# Mutating a minibinder against eukaryotic translation initiation factor 5

Target, eukaryotic translation initiation factor 5: MSVNVNRSVSDQSYHYKMPRLIAKVEGKGNEIKTGIVNMVDIAKALNEPPTYPTKYFGCELGAQNQFDVKNDCYIVNGSHEANKLQDMLDGFIKNFFSLS

Starting binder, 77 residues: ESELERLLRRIRSFIERRLRENGIRISERRIDEIMRYVRRRIERALRKGKDAVIIKFPVEDDKSGKPLPINLFIFLD

Predicted starting complex, target first:
């Protein structure tokens, strides 16, 4: 699903906000996958690697991850709605830690 | 101080802040018990070569029993 609404665009230059998560569901049956096509932009707003929120999604959903670095896509197996992933991302932001 | 000790101190501070913000009062002993549990989970994940661990548990107020869910997403790489 492509998000055409830029609800916070007018505020981005003053208070940078995380861009809205864009998810694209592809494939069929047991090969269905959800790519987060703007995860690189989300990760820039977080100042974290884009793999971290993707791994979190996989852990929370019980799904495997794939990283398609050439296309800047970060993939979670299965069909997942962008709004659900966005809600989960908000929870990730509040509760994440790294060793280094 | 090791990286693990620095991480555990940050996690402890986060938990204490979450408890204060939500009016949850627990004894220092219970916080120590929580931190021993969190350390054990992280150490187990490190021994298994995991690059992340998710730890979820409720903390209940000592008197009222009011619960607060704590969710920790810890990256080890």
């Amino acid at each position: 699903m492509s998000v055409n609404v830029n609800r916070s665009v007018s505020d981005q230059s003053y208070h940078y906000k995380m861009p809205r998560l864009i998810a694209k569901v592809e494939g069929k049956g047991n090969e269905i996958k959800t790519g987060i096509v703007n995860m690189v932009d989300i990760a820039k707003a977080l100042n974290e690697p884009p793999t971290y929120p993707t791994k979190y999604f996989g852990c929370e959903l019980g799904a495997q991850n794939q990283f398609d670095v050439k296309n800047d896509c970060y993939i979670v197996n299965g069909s997942h709605e962008a709004n659900k992933l966005q809600d989960m991302l908000d929870g990730f932001i509040k509760n994440f830690f790294s060793l280094s | 101080e090791s990286e693990l000790e620095r991480l555990l101190r940050r996690i402890r501070s986060f938990i204490e802040r979450r408890l204060r913000e939500n009016g949850i009062r627990i004894s220092e002993r219970r916080i120590d018990e929580i931190m021993r549990y969190v350390r054990r989970r992280i150490e187990r994940a490190l021994r298994k070569g995991k690059d992340a661990v998710i730890i979820k548990f409720p903390v209940e107020d000592d008197k009222s029993g009011k619960p607060l869910p704590i969710n920790l997403f810890i990256f080890l790489d």

Every structure and every change in binding described here is a computational prediction, unconfirmed by measurement.

## Trial 1

Do N to L at position 71 and I to L at position 74 compromise recognition of the target?

Prediction: Yes, recognition suffers. Both mutations lie in the binder's second strand. Neither the variant nor the starting binder docks convincingly, so contacts cannot explain the decline. The start remains the parent sequence, the best design so far.

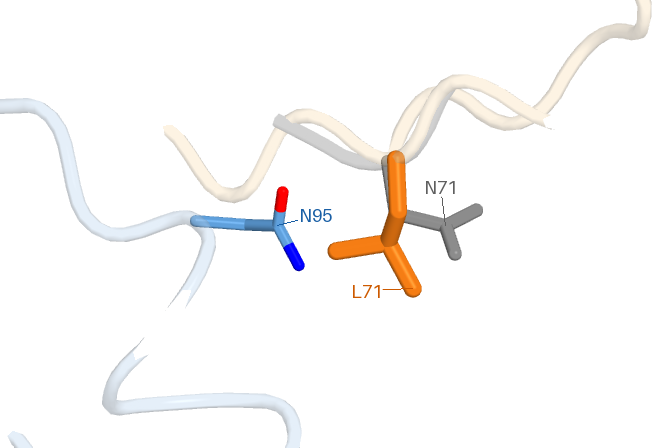
N to L at position 71 near target N95, with the old side chain gray, the new one orange and target residues blue. Only one of the repeated predictions is pictured each time, with dashes for its possible hydrogen bonds; the text counts only contacts that most of the models share.

## Trial 2

After E to K at position 3 and F to L at position 14, does binding go down?

Prediction: No, it stays about level. These mutations reverse a charge and remove an aromatic ring in the binder's first helix. Docking remains uncertain, and neither is kept.

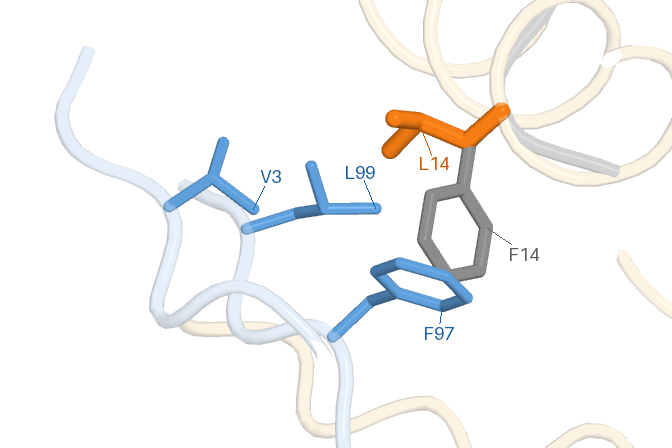
F to L at position 14 near target V3, F97 and L99, with the old binder overlaid on the new pose.

## Trial 3

How do L to K at position 7 and F to T at position 73 alter recognition?

Prediction: Recognition worsens. The first helix and second strand each trade a hydrophobic side chain for a polar one. No reliable pose shows which matters, and both are dropped.

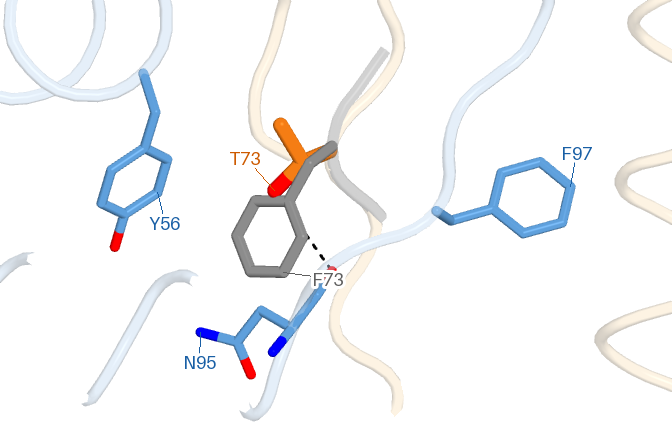
F to T at position 73 near target Y56, N95 and F97, with the old binder overlaid on the new pose.

## Trial 4

Would L to I at position 7 and F to N at position 73 be a step backward?

Prediction: Yes, binding worsens. Position 7 stays hydrophobic this time, while 73 again turns polar. That casts suspicion on losing F73, though paired mutations and uncertain docking leave the cause open. The parent sequence stands.

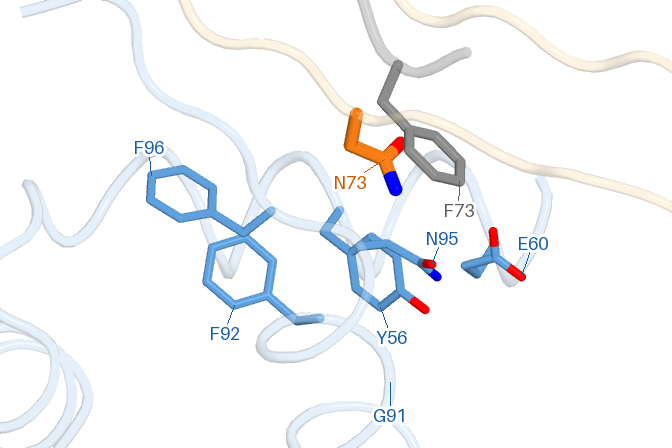
F to N at position 73, with target Y56, F92, N95 and F96.

## Trial 5

Do N to Q at position 71 and F to K at position 75 compromise recognition?

Prediction: No, recognition improves, and a credible pose emerges. In the binder's second strand, Q71 hydrogen-bonds to target E60. Binder K75 forms a salt bridge with target E48, lies against Y52, F96 and S98, and makes backbone hydrogen bonds with F97 and L99.

Lysine plausibly fits because its hydrocarbon stem can rest on aromatic rings while its charged tip reaches the acid. Neither mutation is tested alone, and both enter the parent sequence.

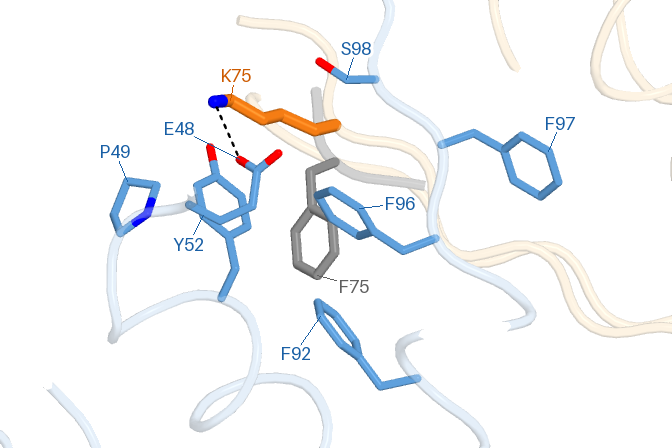
F to K at position 75, with target E48, Y52, F96, F97 and S98.

## Trial 6

After F to Q at position 73, does binding go down?

Prediction: Yes, it goes down. Binder F73 nestles among target Y52, F92 and F96, and its backbone hydrogen-bonds with N95 and F97. With glutamine, the pose becomes unreliable. This aromatic patch probably needs a hydrophobic partner, consistent with the threonine and asparagine variants. F73 stays.

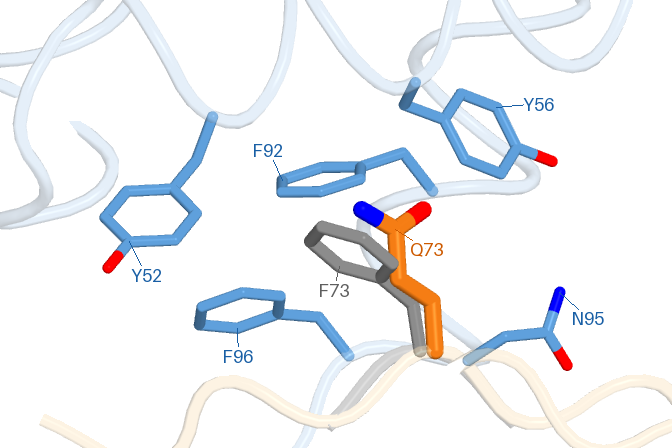
F to Q at position 73 near target Y52, F92 and F96, with the variant overlaid on the earlier pose.

## Trial 7

How does I to D at position 11 alter recognition?

Prediction: Recognition worsens sharply. From the binder's first helix, I11 presses against target F97, whereas the aspartate variant has no dependable pose. Burying a charge beside that ring is likely costly, and aspartate may also weaken the helix. I11 stays.

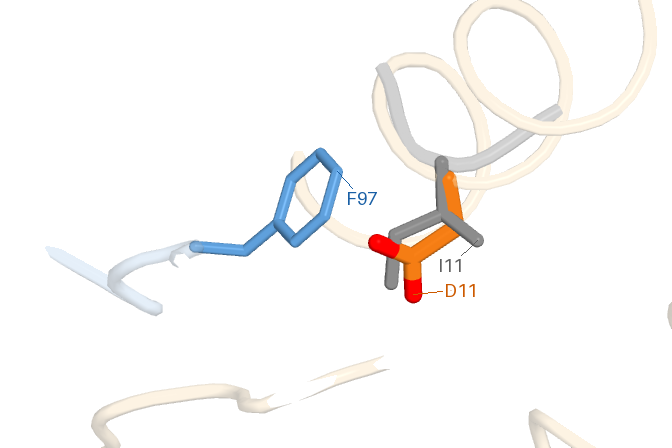
I to D at position 11 near target F97, with the variant overlaid on the earlier pose.

## Trial 8

Would E to F at position 3 and F to L at position 73 be a step backward?

Prediction: Yes, binding worsens. In the parent sequence, E3 rests against target L99 and F73 sits in the aromatic patch. The variant no longer docks convincingly. Either mutation, or their combination, could be responsible, and both are dropped.

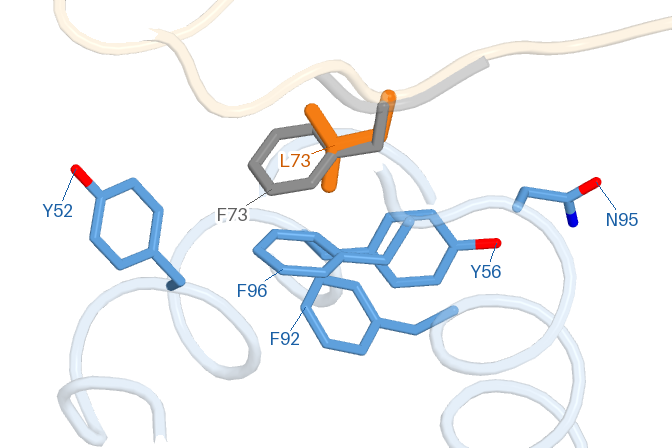
F to L at position 73 near target Y52, F92 and F96, with the variant overlaid on the earlier pose.

## Trial 9

Do E to P at position 3 and A to F at position 52 compromise recognition?

Prediction: No, recognition improves. In the binder's first strand, A52 only grazes target Y52, while F52 sits firmly against it. Binder P3 makes less contact with target L99 than E3 did. Elsewhere, the backbone of binder D51 gains a hydrogen bond to target Y52, while binder Q71 loses its bond to E60 and F73 loses contact with Y52.

The added ring is a plausible source of the gain, but it is not tested alone. Both mutations are carried forward.

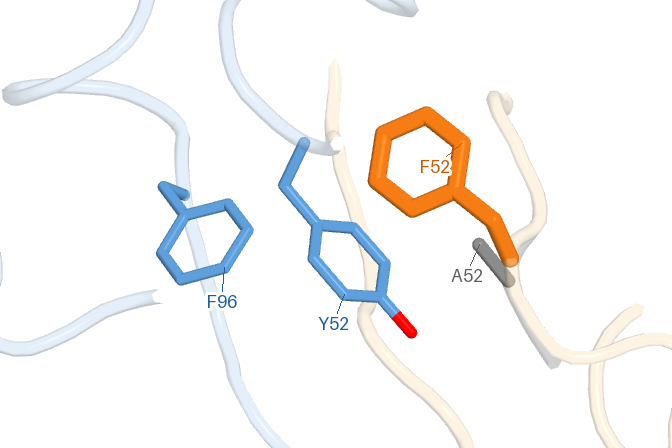
A to F at position 52, with target Y52 and F96.

## Trial 10

After V to I at position 38 and K to P at position 56, does binding go down?

Prediction: Yes, it falls steeply, and docking becomes uncertain. Binder V38, in the second helix, has no lasting target contact, but K56, in the first strand, forms a salt bridge with target E60. Proline removes that charge and tends to disrupt strands, making it the likelier culprit. Neither mutation is kept.

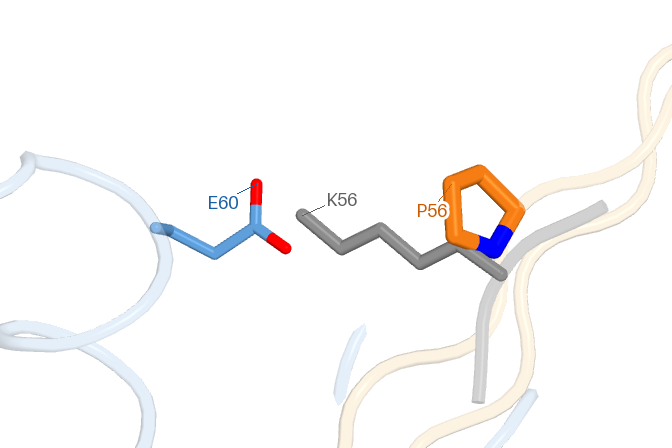
K to P at position 56, with target E60.

## Trial 11

How does Q to V at position 71 alter recognition?

Prediction: Recognition improves greatly. Binder Q71 only brushes target Y56, E60 and N95, whereas V71 settles against Y56. Binder F73 regains contact with target Y52, and binder K56 exchanges its E60 salt bridge for a hydrogen bond to the backbone of target C59. Binder D51 loses its hydrogen bond to Y52 and a salt bridge with target K55.

Valine's compact, branched side chain probably suits both the strand and the neighboring ring. Hydrophobicity alone may not suffice, since leucine here, paired with another mutation, did not help the starting binder. V71 joins the parent sequence.

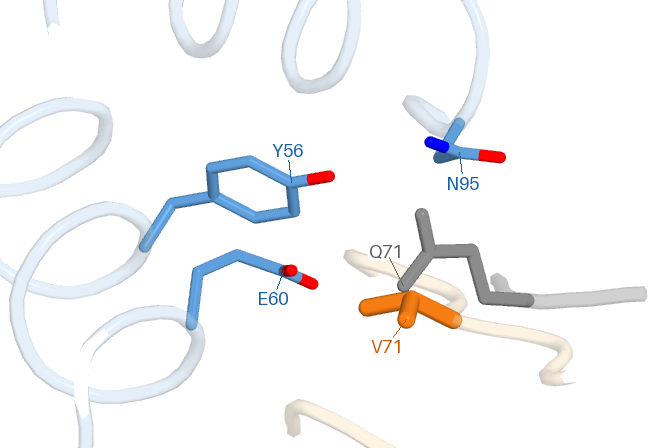
Q to V at position 71, with target Y56, E60 and N95.

## Trial 12

Would P to A at position 3 be a step backward?

Prediction: No, more like standing still. Either residue only skims target L99, so proline itself seems unimportant here. The parent sequence keeps P3.

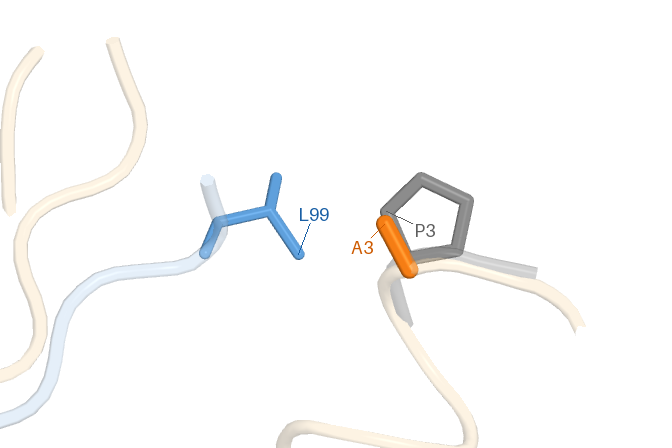
P to A at position 3, with target L99.

## Trial 13

Do I to L at position 11 and P to R at position 69 compromise recognition?

Prediction: No, recognition is essentially unaffected. Binder L11 covers target F97 as I11 does, suggesting that either hydrophobic shape serves. In the second strand, P69 has no persistent target contact and R69 only grazes target E60. Binder L72 loses contact with F97. Neither mutation is adopted.

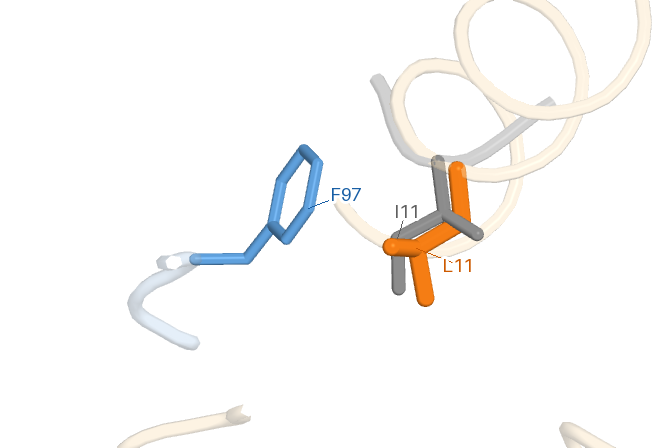
I to L at position 11, with target F97.

## Trial 14

After L to I at position 72 and F to L at position 73, does binding go down?

Prediction: No, it stays about level. Binder I72 still meets target F97. Binder L73 keeps the backbone hydrogen bonds and the contacts with target Y56, F92 and F96, trading Y52 for N95. Binder D51 gains contact with target Y52, including a hydrogen bond, and binder F52 reaches F96. Binder L46 loses target L99, and K56 loses its bond to C59.

In this setting, position 73 apparently can manage with a nonaromatic hydrophobic residue. The parent sequence is unchanged.

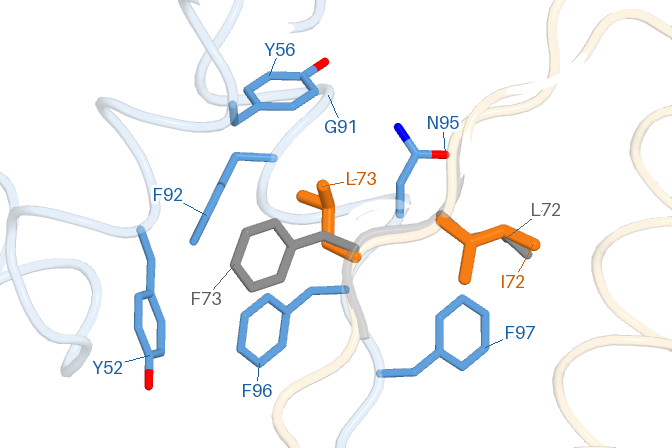
F to L at position 73 and L to I at position 72, with target Y52, Y56, F92, F96 and F97.

## Trial 15

How do L to M at position 4 and I to V at position 74 alter recognition?

Prediction: Recognition is about the same. Before and after, binder position 4 in the first helix only brushes target L99, and position 74 only brushes F97. Such marginal contacts probably leave room for conservative swaps. Neither is retained.

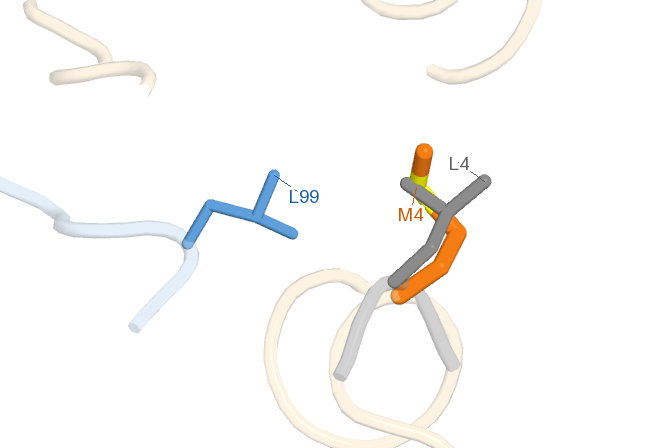
L to M at position 4, with target L99.

## Trial 16

Would K to L at position 75 and L to F at position 76 be a step backward?

Prediction: Yes, binding worsens greatly, and no trustworthy pose remains. Leucine cannot reproduce the salt bridge from binder K75 to target E48, while binder L76, in a loop, only grazes target L99. Losing lysine is the likelier cause, though the bulkier F76 may contribute. Both are dropped.

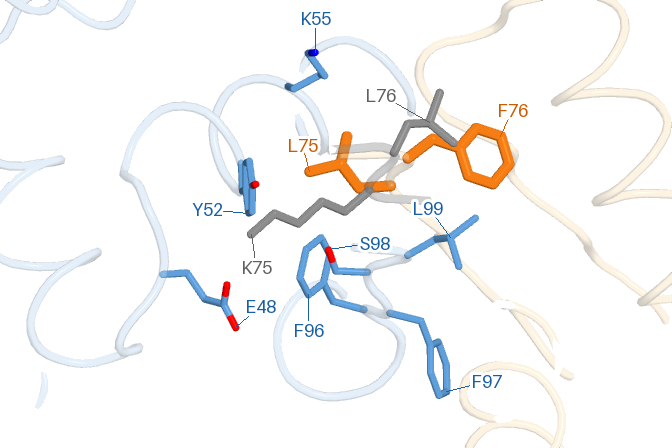
K to L at position 75 and L to F at position 76, with target E48, Y52, F96, F97 and L99.

## Trial 17

Does I to V at position 74 compromise recognition?

Prediction: No, recognition is essentially unaffected. Both side chains make only glancing contact with target F97, so the extra methyl group seems to matter little. The parent sequence keeps I74.

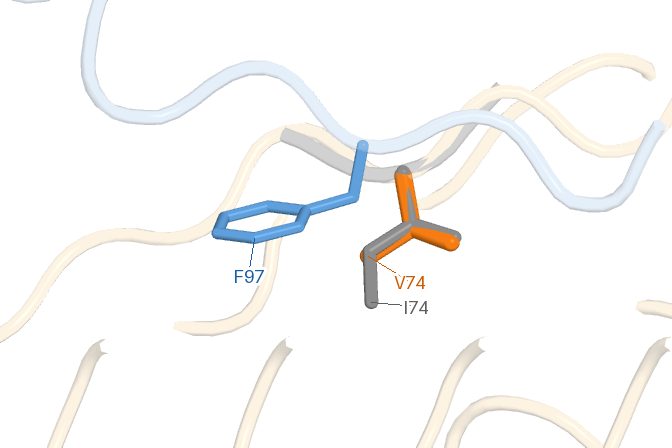
I to V at position 74, with target F97.

## What the target wants from a binder

The best design comes from trial 11: ESPLERLLRRIRSFIERRLRENGIRISERRIDEIMRYVRRRIERALRKGKDFVIIKFPVEDDKSGKPLPIVLFIKLD

It differs from the start at P3, F52, V71 and K75, has a confidently modelled interface, and is predicted to bind far better.

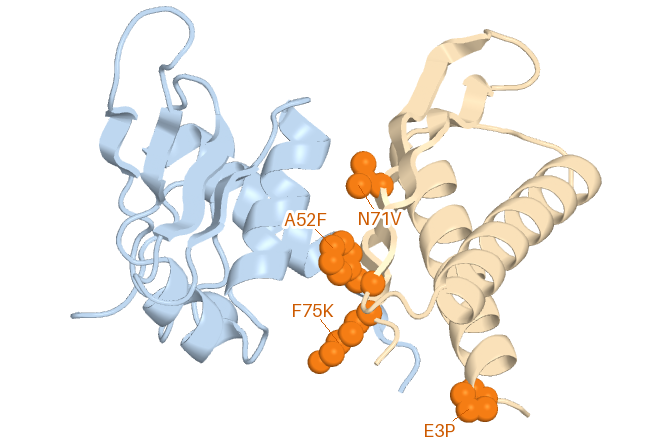
The final complex, with the target pale blue, the binder pale orange and side chains that differ from the start as orange spheres.

The predictions favor a binder strand that pairs with the target's backbone at N95, F97 and L99 through positions 73 and 75. Along it, they favor valine at 71 against target Y56, a sizeable hydrophobic residue at 73 among the aromatic rings, and lysine at 75 reaching target E48.

Around that strand, binder L7, I11, F14 and L72 give hydrophobic cover to target F97, while L7 and L46 meet L99 and R10 hydrogen-bonds to the backbone of S98. The binder's first strand lines a target helix, with F52 against target Y52 and K55, and I54 and K56 at C59.

The predictions argue against polar residues at 73 and aspartate at 11 and, less certainly because those mutations come in pairs, against proline at 56 or losing lysine at 75. Modest swaps at positions 3, 4 and 74 are expected to change little.